Student: The target is DNA polymerase III subunit delta from Synergistota, possibly just one domain of it: MSVFSSVLNTEGISEQRDASWKDSSAWKRLLFLASRGAFPHSCAVVIDENLHMHAALGIVRVLLCVNGSGDDDCRVCSAWSGERHPDLVYCGAPSKPPSIDECREIIDAMAYRPVVSSKRVAVVFSADRMMLPAANSLLKLAEEPPEYVHMLFLLTDEKLFLPTLRSRSWSVSLPVPRSGESMPPPQTEEEWIRWIEKNAKSEVDELIVLFAPWISYEVERGAYDKAAALERIRLLIQTKRLSRTMVLDLIVLALKEGIVFEHSFGDLW

The starting binder is a nanobody, numbered sequentially along the chain rather than by an antibody scheme: QVQLVESGGGLVQAGGSLRLSCAASGSDFSYDTFGWYRQAPGKQRELVAAITANGITNYADSVKGRFTLSRDNAKNTVYLQMNSLKPEDTAVYYCNVNGYRSYWGQGTQVTVSS

Where does it sit?

Tutor: Every structure and effect here comes from a structural model, so each is plausible but unmeasured. The site centres on target loop residues Ser81, Glu83, Arg84, Pro86, Tyr112, Val115 and Val116. Around them lie Arg75, Ser78, Ala79, Glu102 and Glu105 in helices, and Leu88, Val89, Tyr90 and Arg120 in strands.

The binder's CDR1 faces Arg84 and Pro86, its CDR2 lies along Ser78 and Ala79, and its CDR3 runs beside Tyr90. Its framework covers Tyr112 and Val115.

Student: What does N98Y, in CDR3, do?

Tutor: It is predicted to impair binding severely. Binder Asn98 hydrogen-bonds to the backbone of target Pro86, and with tyrosine no reliable placement emerges. The ring may not fit among its present neighbours.

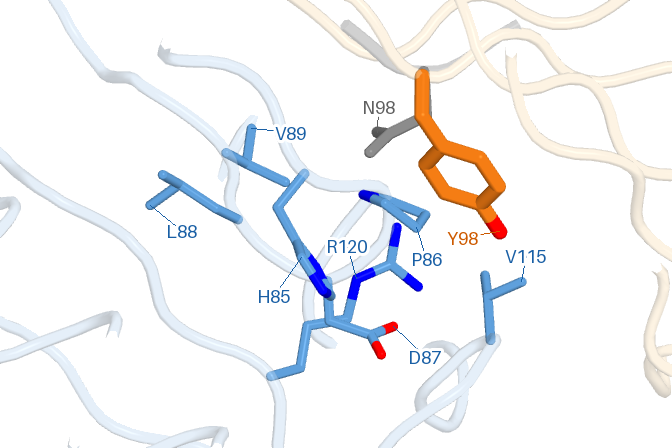
N98Y near target Pro86 and Val115, with the old side chain gray, the new one orange and target residues blue. Only one of the repeated predictions is pictured each time, with dashes for its possible hydrogen bonds; the text goes by what most predictions agree on, which may be fewer bonds.

Student: And N54H, in CDR2?

Tutor: Predicted binding weakens. Binder Asn54 hydrogen-bonds to the target backbone at Ser78 and Trp80, while histidine keeps only the Trp80 bond. Its ring probably cannot match the amide's geometry.

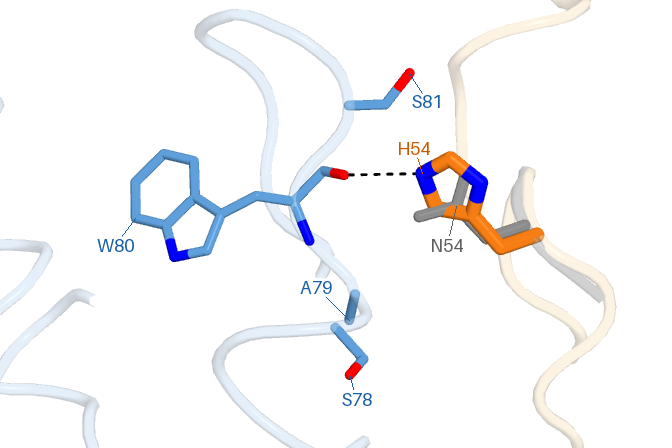
N54H beside target Ser78 and Trp80.

Student: What about D28N, in CDR1?

Tutor: That change is expected to impair binding. Binder Asp28 only grazes target Arg84, and asparagine has no lasting contact. The negative charge may attract the arginine even at a distance.

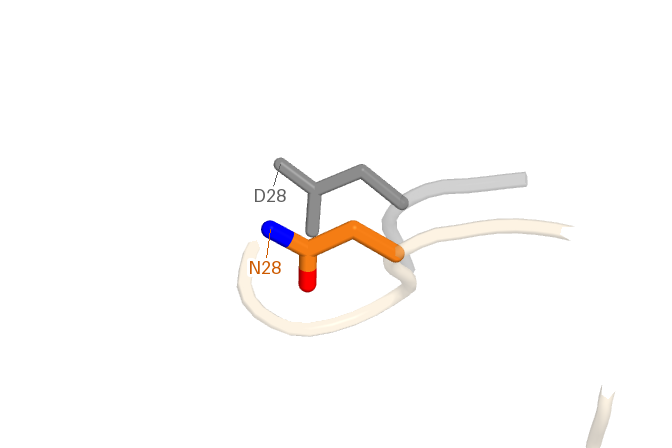
D28N, with no target residue near enough to draw.

Student: How does N54D fare?

Tutor: The model predicts a large loss of binding. The backbone bonds to target Ser78 and Trp80 give way to an uncertain pose. Aspartate has asparagine's shape but cannot donate hydrogen bonds, and its charge would likely repel backbone carbonyls.

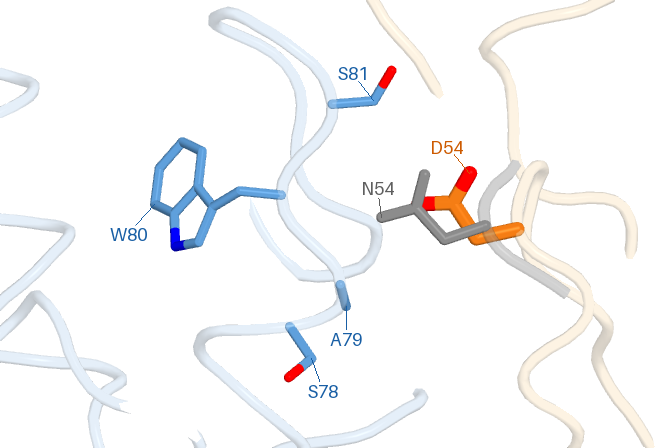
N54D beside target Ser78, Ala79 and Trp80.

Student: What happens with Y100V, in CDR3?

Tutor: Binding is predicted to suffer badly. Binder Tyr100 hydrogen-bonds to target Glu83, rests against Arg84 and Tyr90, and pairs its backbone with that of Tyr90. Valine gives no dependable complex, perhaps because it is too short to span those side chains.

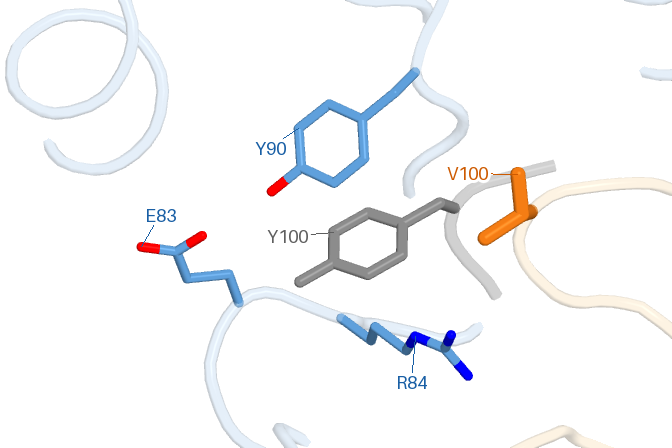
Y100V among target Glu83, Arg84 and Tyr90.

Student: And N98S?

Tutor: This is predicted to impair binding greatly, and the model cannot settle on a pose. Serine is polar, but may fall short of the target backbone at Pro86 that asparagine reaches.

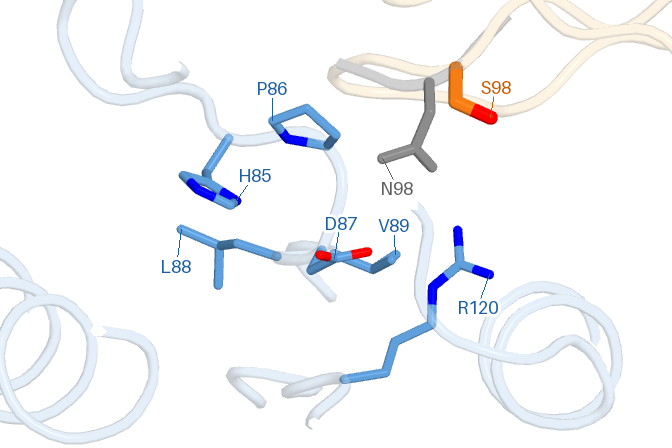
N98S near target His85, Pro86 and Leu88.

Student: What does Y100G do?

Tutor: It is predicted to impair binding, though less than valine. Glycine loses the side-chain contacts but keeps the backbone bond to target Tyr90. Binder Thr52 now meets target Pro86, and the backbone of binder Gly99 bonds to target Arg84. A more flexible loop may allow this partial compensation.

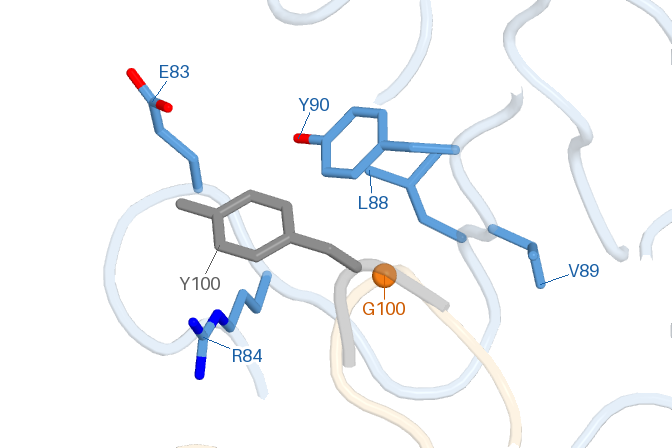
Y100G near target Glu83, Arg84 and Tyr90.

Student: How about N58I, in CDR2?

Tutor: This candidate is predicted to improve binding and becomes the running best. Binder Asn58 hydrogen-bonds to the backbone of target Val115, whereas isoleucine nestles against Val115 and Val116. Covering those greasy side chains seems worth more than the lost bond.

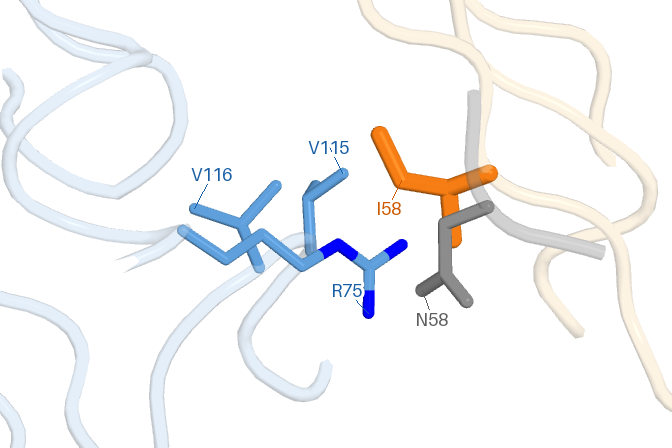
N58I beside target Val115 and Val116.

Student: With Ile58 in place, what does T33I do in CDR1?

Tutor: Predicted binding drops sharply. Binder Thr33 sits against target Pro86, and isoleucine leaves no trustworthy pose. A hydrophobic group might suit proline, but there is probably too little room.

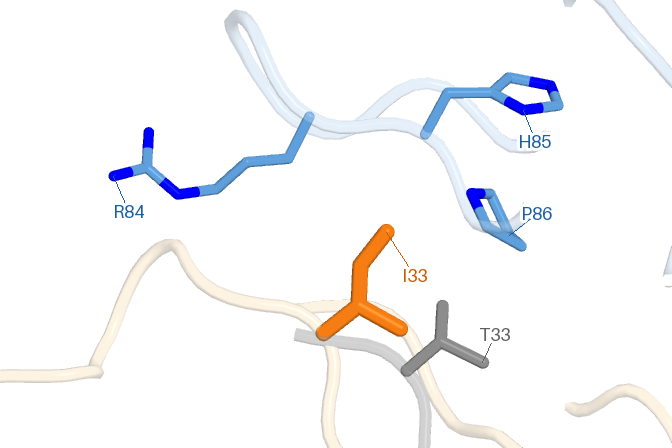
T33I near target Arg84, His85 and Pro86.

Student: And Y100Q?

Tutor: A large impairment of binding is predicted. Glutamine still touches target Arg84 but loses Glu83 and Tyr90, including the backbone pairing. Being polar is apparently not enough here.

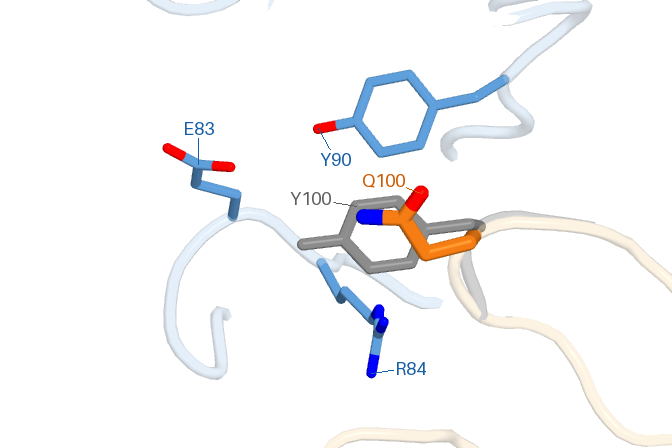
Y100Q among target Glu83, Arg84 and Tyr90.

Student: What about Y31L, in CDR1?

Tutor: It is expected to improve binding, so Leu31 joins Ile58 in the running best. Leucine lies against target Arg84 just as tyrosine does, and binder Ile56 picks up contact with target Arg75. The smaller side chain may let the binder settle differently, but the contacts do not clearly explain the gain.

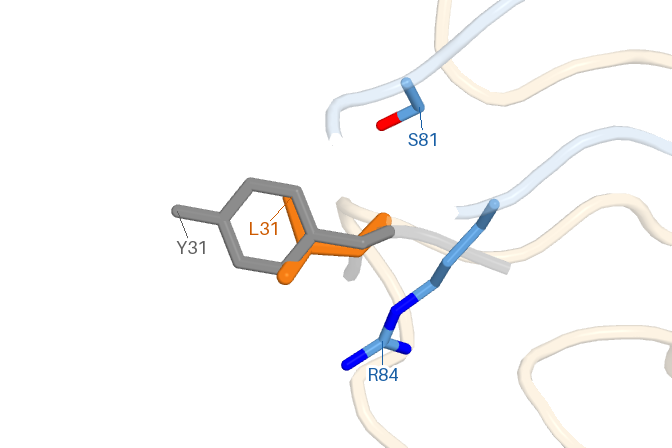
Y31L beside target Ser81 and Arg84.

Student: How does Y100H do?

Tutor: Histidine is predicted to impair binding heavily. It still leans on target Tyr90, but the backbone bond and the contacts with Glu83 and Arg84 disappear. Binder Leu31 also loses Arg84. A shorter aromatic side chain seems unable to do tyrosine's job.

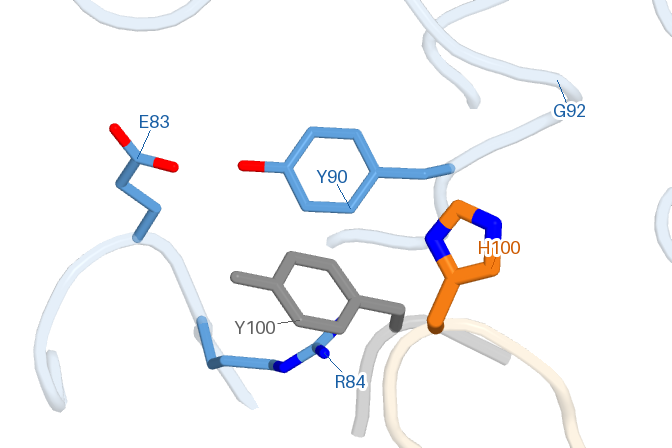
Y100H near target Glu83, Arg84 and Tyr90.

Student: What about L31Q and Y100D together?

Tutor: The pair is predicted to weaken binding greatly. The binder adopts a different pose, in which its Gln31 has no stable contact and its Asp100 merely brushes target Thr245. Both positions lose target Arg84, but this candidate cannot divide the blame between them.

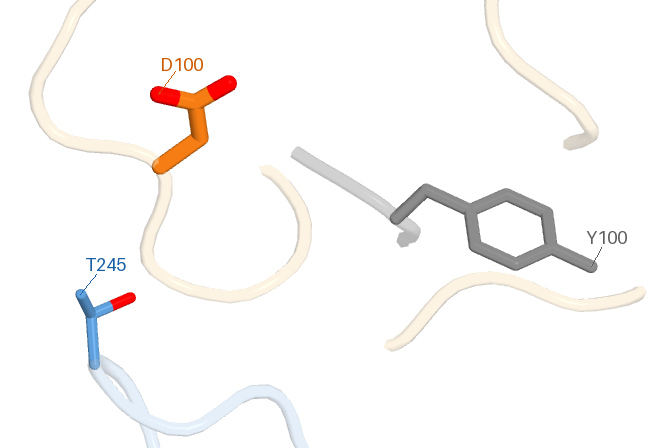
Y100D near target Thr245, with the old binder overlaid on the candidate's pose.

Student: And T33S together with N98Y?

Tutor: Together they are predicted to improve binding, and both enter the running best. Binder Asn98, by now bonded to the target backbone at His85, Pro86 and Leu88, becomes a ring lying against Pro86 and Val115. Binder Ser33 only skims Pro86, where threonine makes fuller contact. Binder Ile56 loses target Ala79, and binder Ile58 loses target Val115.

Since both changed positions face Pro86, trimming threonine may make the room that tyrosine lacked before. That is an inference: T33S has no candidate of its own, and the earlier N98Y also lacked Leu31 and Ile58.

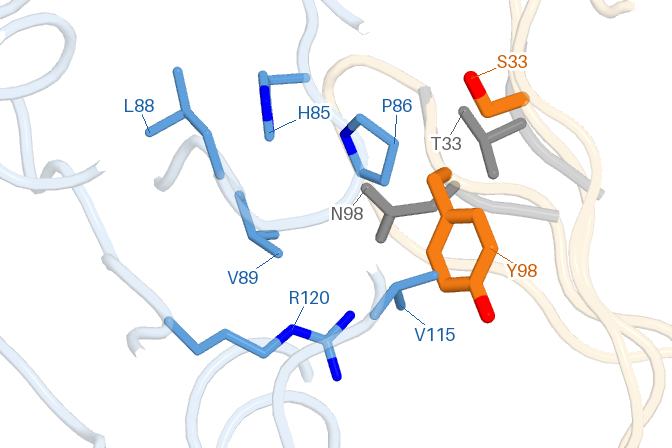
T33S and N98Y near target Pro86 and Val115.

Student: What does Y100D do by itself?

Tutor: It is predicted to impair binding, less drastically than the earlier pair with L31Q. Aspartate forms a salt bridge with target Arg84 and keeps both the packing and the backbone bond with Tyr90. Binder Ser33 moves closer to target Pro86. However, the bond to target Glu83 goes, and binder Leu31 loses Arg84. A negative charge beside Glu83 may offset the new bridge.

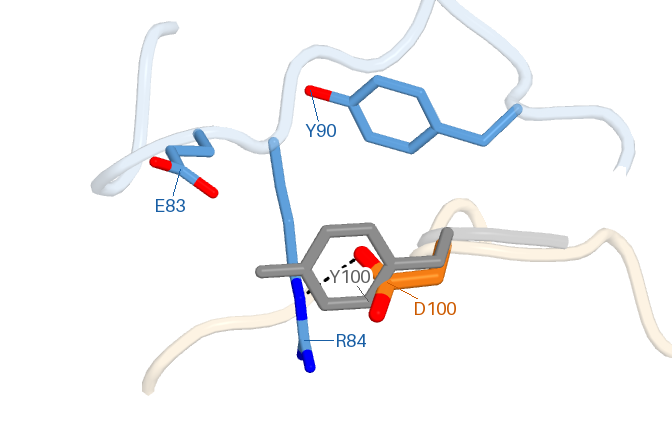
Y100D among target Glu83, Arg84 and Tyr90.

Student: And A50R, in CDR2?

Tutor: The prediction is much weaker binding. Binder Ala50 lightly touches target Val115, and arginine yields no convincing pose. A long, charged side chain probably crowds this nonpolar patch.

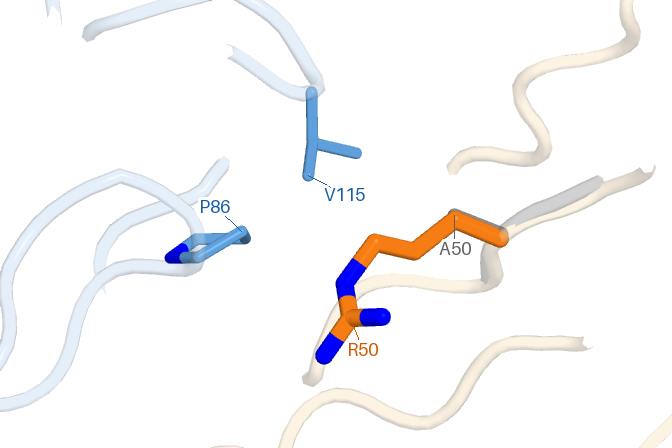
A50R near target Pro86 and Val115, with the candidate overlaid on the earlier pose.

Student: What about Y100K?

Tutor: Predicted binding is essentially unchanged, so Tyr100 stays. Lysine replaces the hydrogen bond to target Glu83 with a salt bridge, lies along Arg84 and Tyr90, and preserves the backbone pairing. Binder Ser33 also gains contact with target Pro86. A long carbon chain with a donor at its tip can apparently stand in for tyrosine.

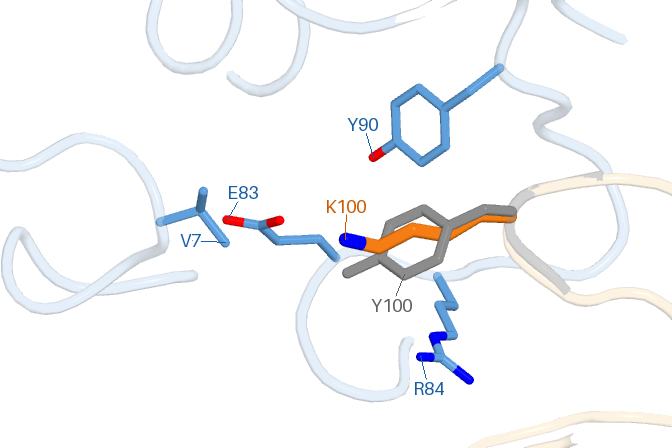
Y100K among target Glu83, Arg84 and Tyr90.

Student: Which design is best overall?

Tutor: The one carrying Y31L, T33S, N58I and N98Y. It has a confidently modelled interface and is predicted to bind far better than the start. Its sequence is: QVQLVESGGGLVQAGGSLRLSCAASGSDFSLDSFGWYRQAPGKQRELVAAITANGITIYADSVKGRFTLSRDNAKNTVYLQMNSLKPEDTAVYYCNVYGYRSYWGQGTQVTVSS

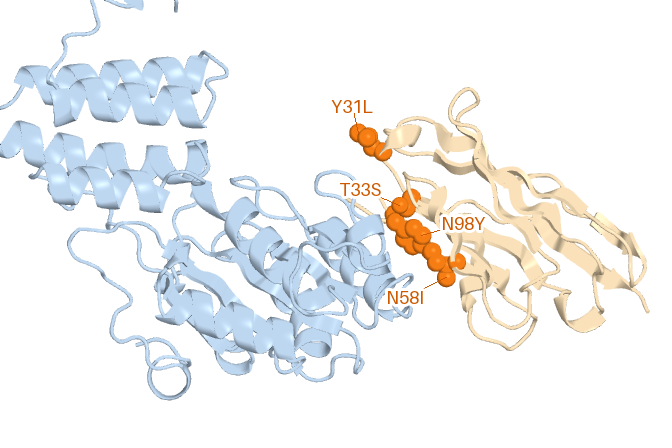
The whole final complex, with the target pale blue, the binder pale orange and side chains that differ from the start as orange spheres.

Student: So what does this target want from a binder?

Tutor: The predictions favor nonpolar cover for target Pro86, Val115 and Val116, supplied by binder Tyr98, Leu47 and Ile58. Tyrosine at binder position 98 is favored in the design with a small serine at 33, while Ile33 and Arg50 are disfavored, probably through crowding. Without those accompanying changes, position 98 prefers asparagine to serine or tyrosine.

At binder position 100, they favor tyrosine or lysine, which reach target Glu83, lie along Arg84 and Tyr90, and keep the backbone pairing. Glycine and aspartate retain that pairing yet fall short, and valine, glutamine and histidine do worse still.

Around target Arg84, they favor binder Leu31 and the negative charge of Asp28, which forms a salt bridge with it in the final model, as does binder Asp32. Binder position 54 prefers asparagine's amide for the target backbone at Ser78, rather than histidine or aspartate.

Binder Arg101 pairs with target Glu102 and Glu105, and binder Tyr37, Arg45 and Trp104 surround target Tyr112. These help carry the modelled interface, but no candidate tests alternatives to them.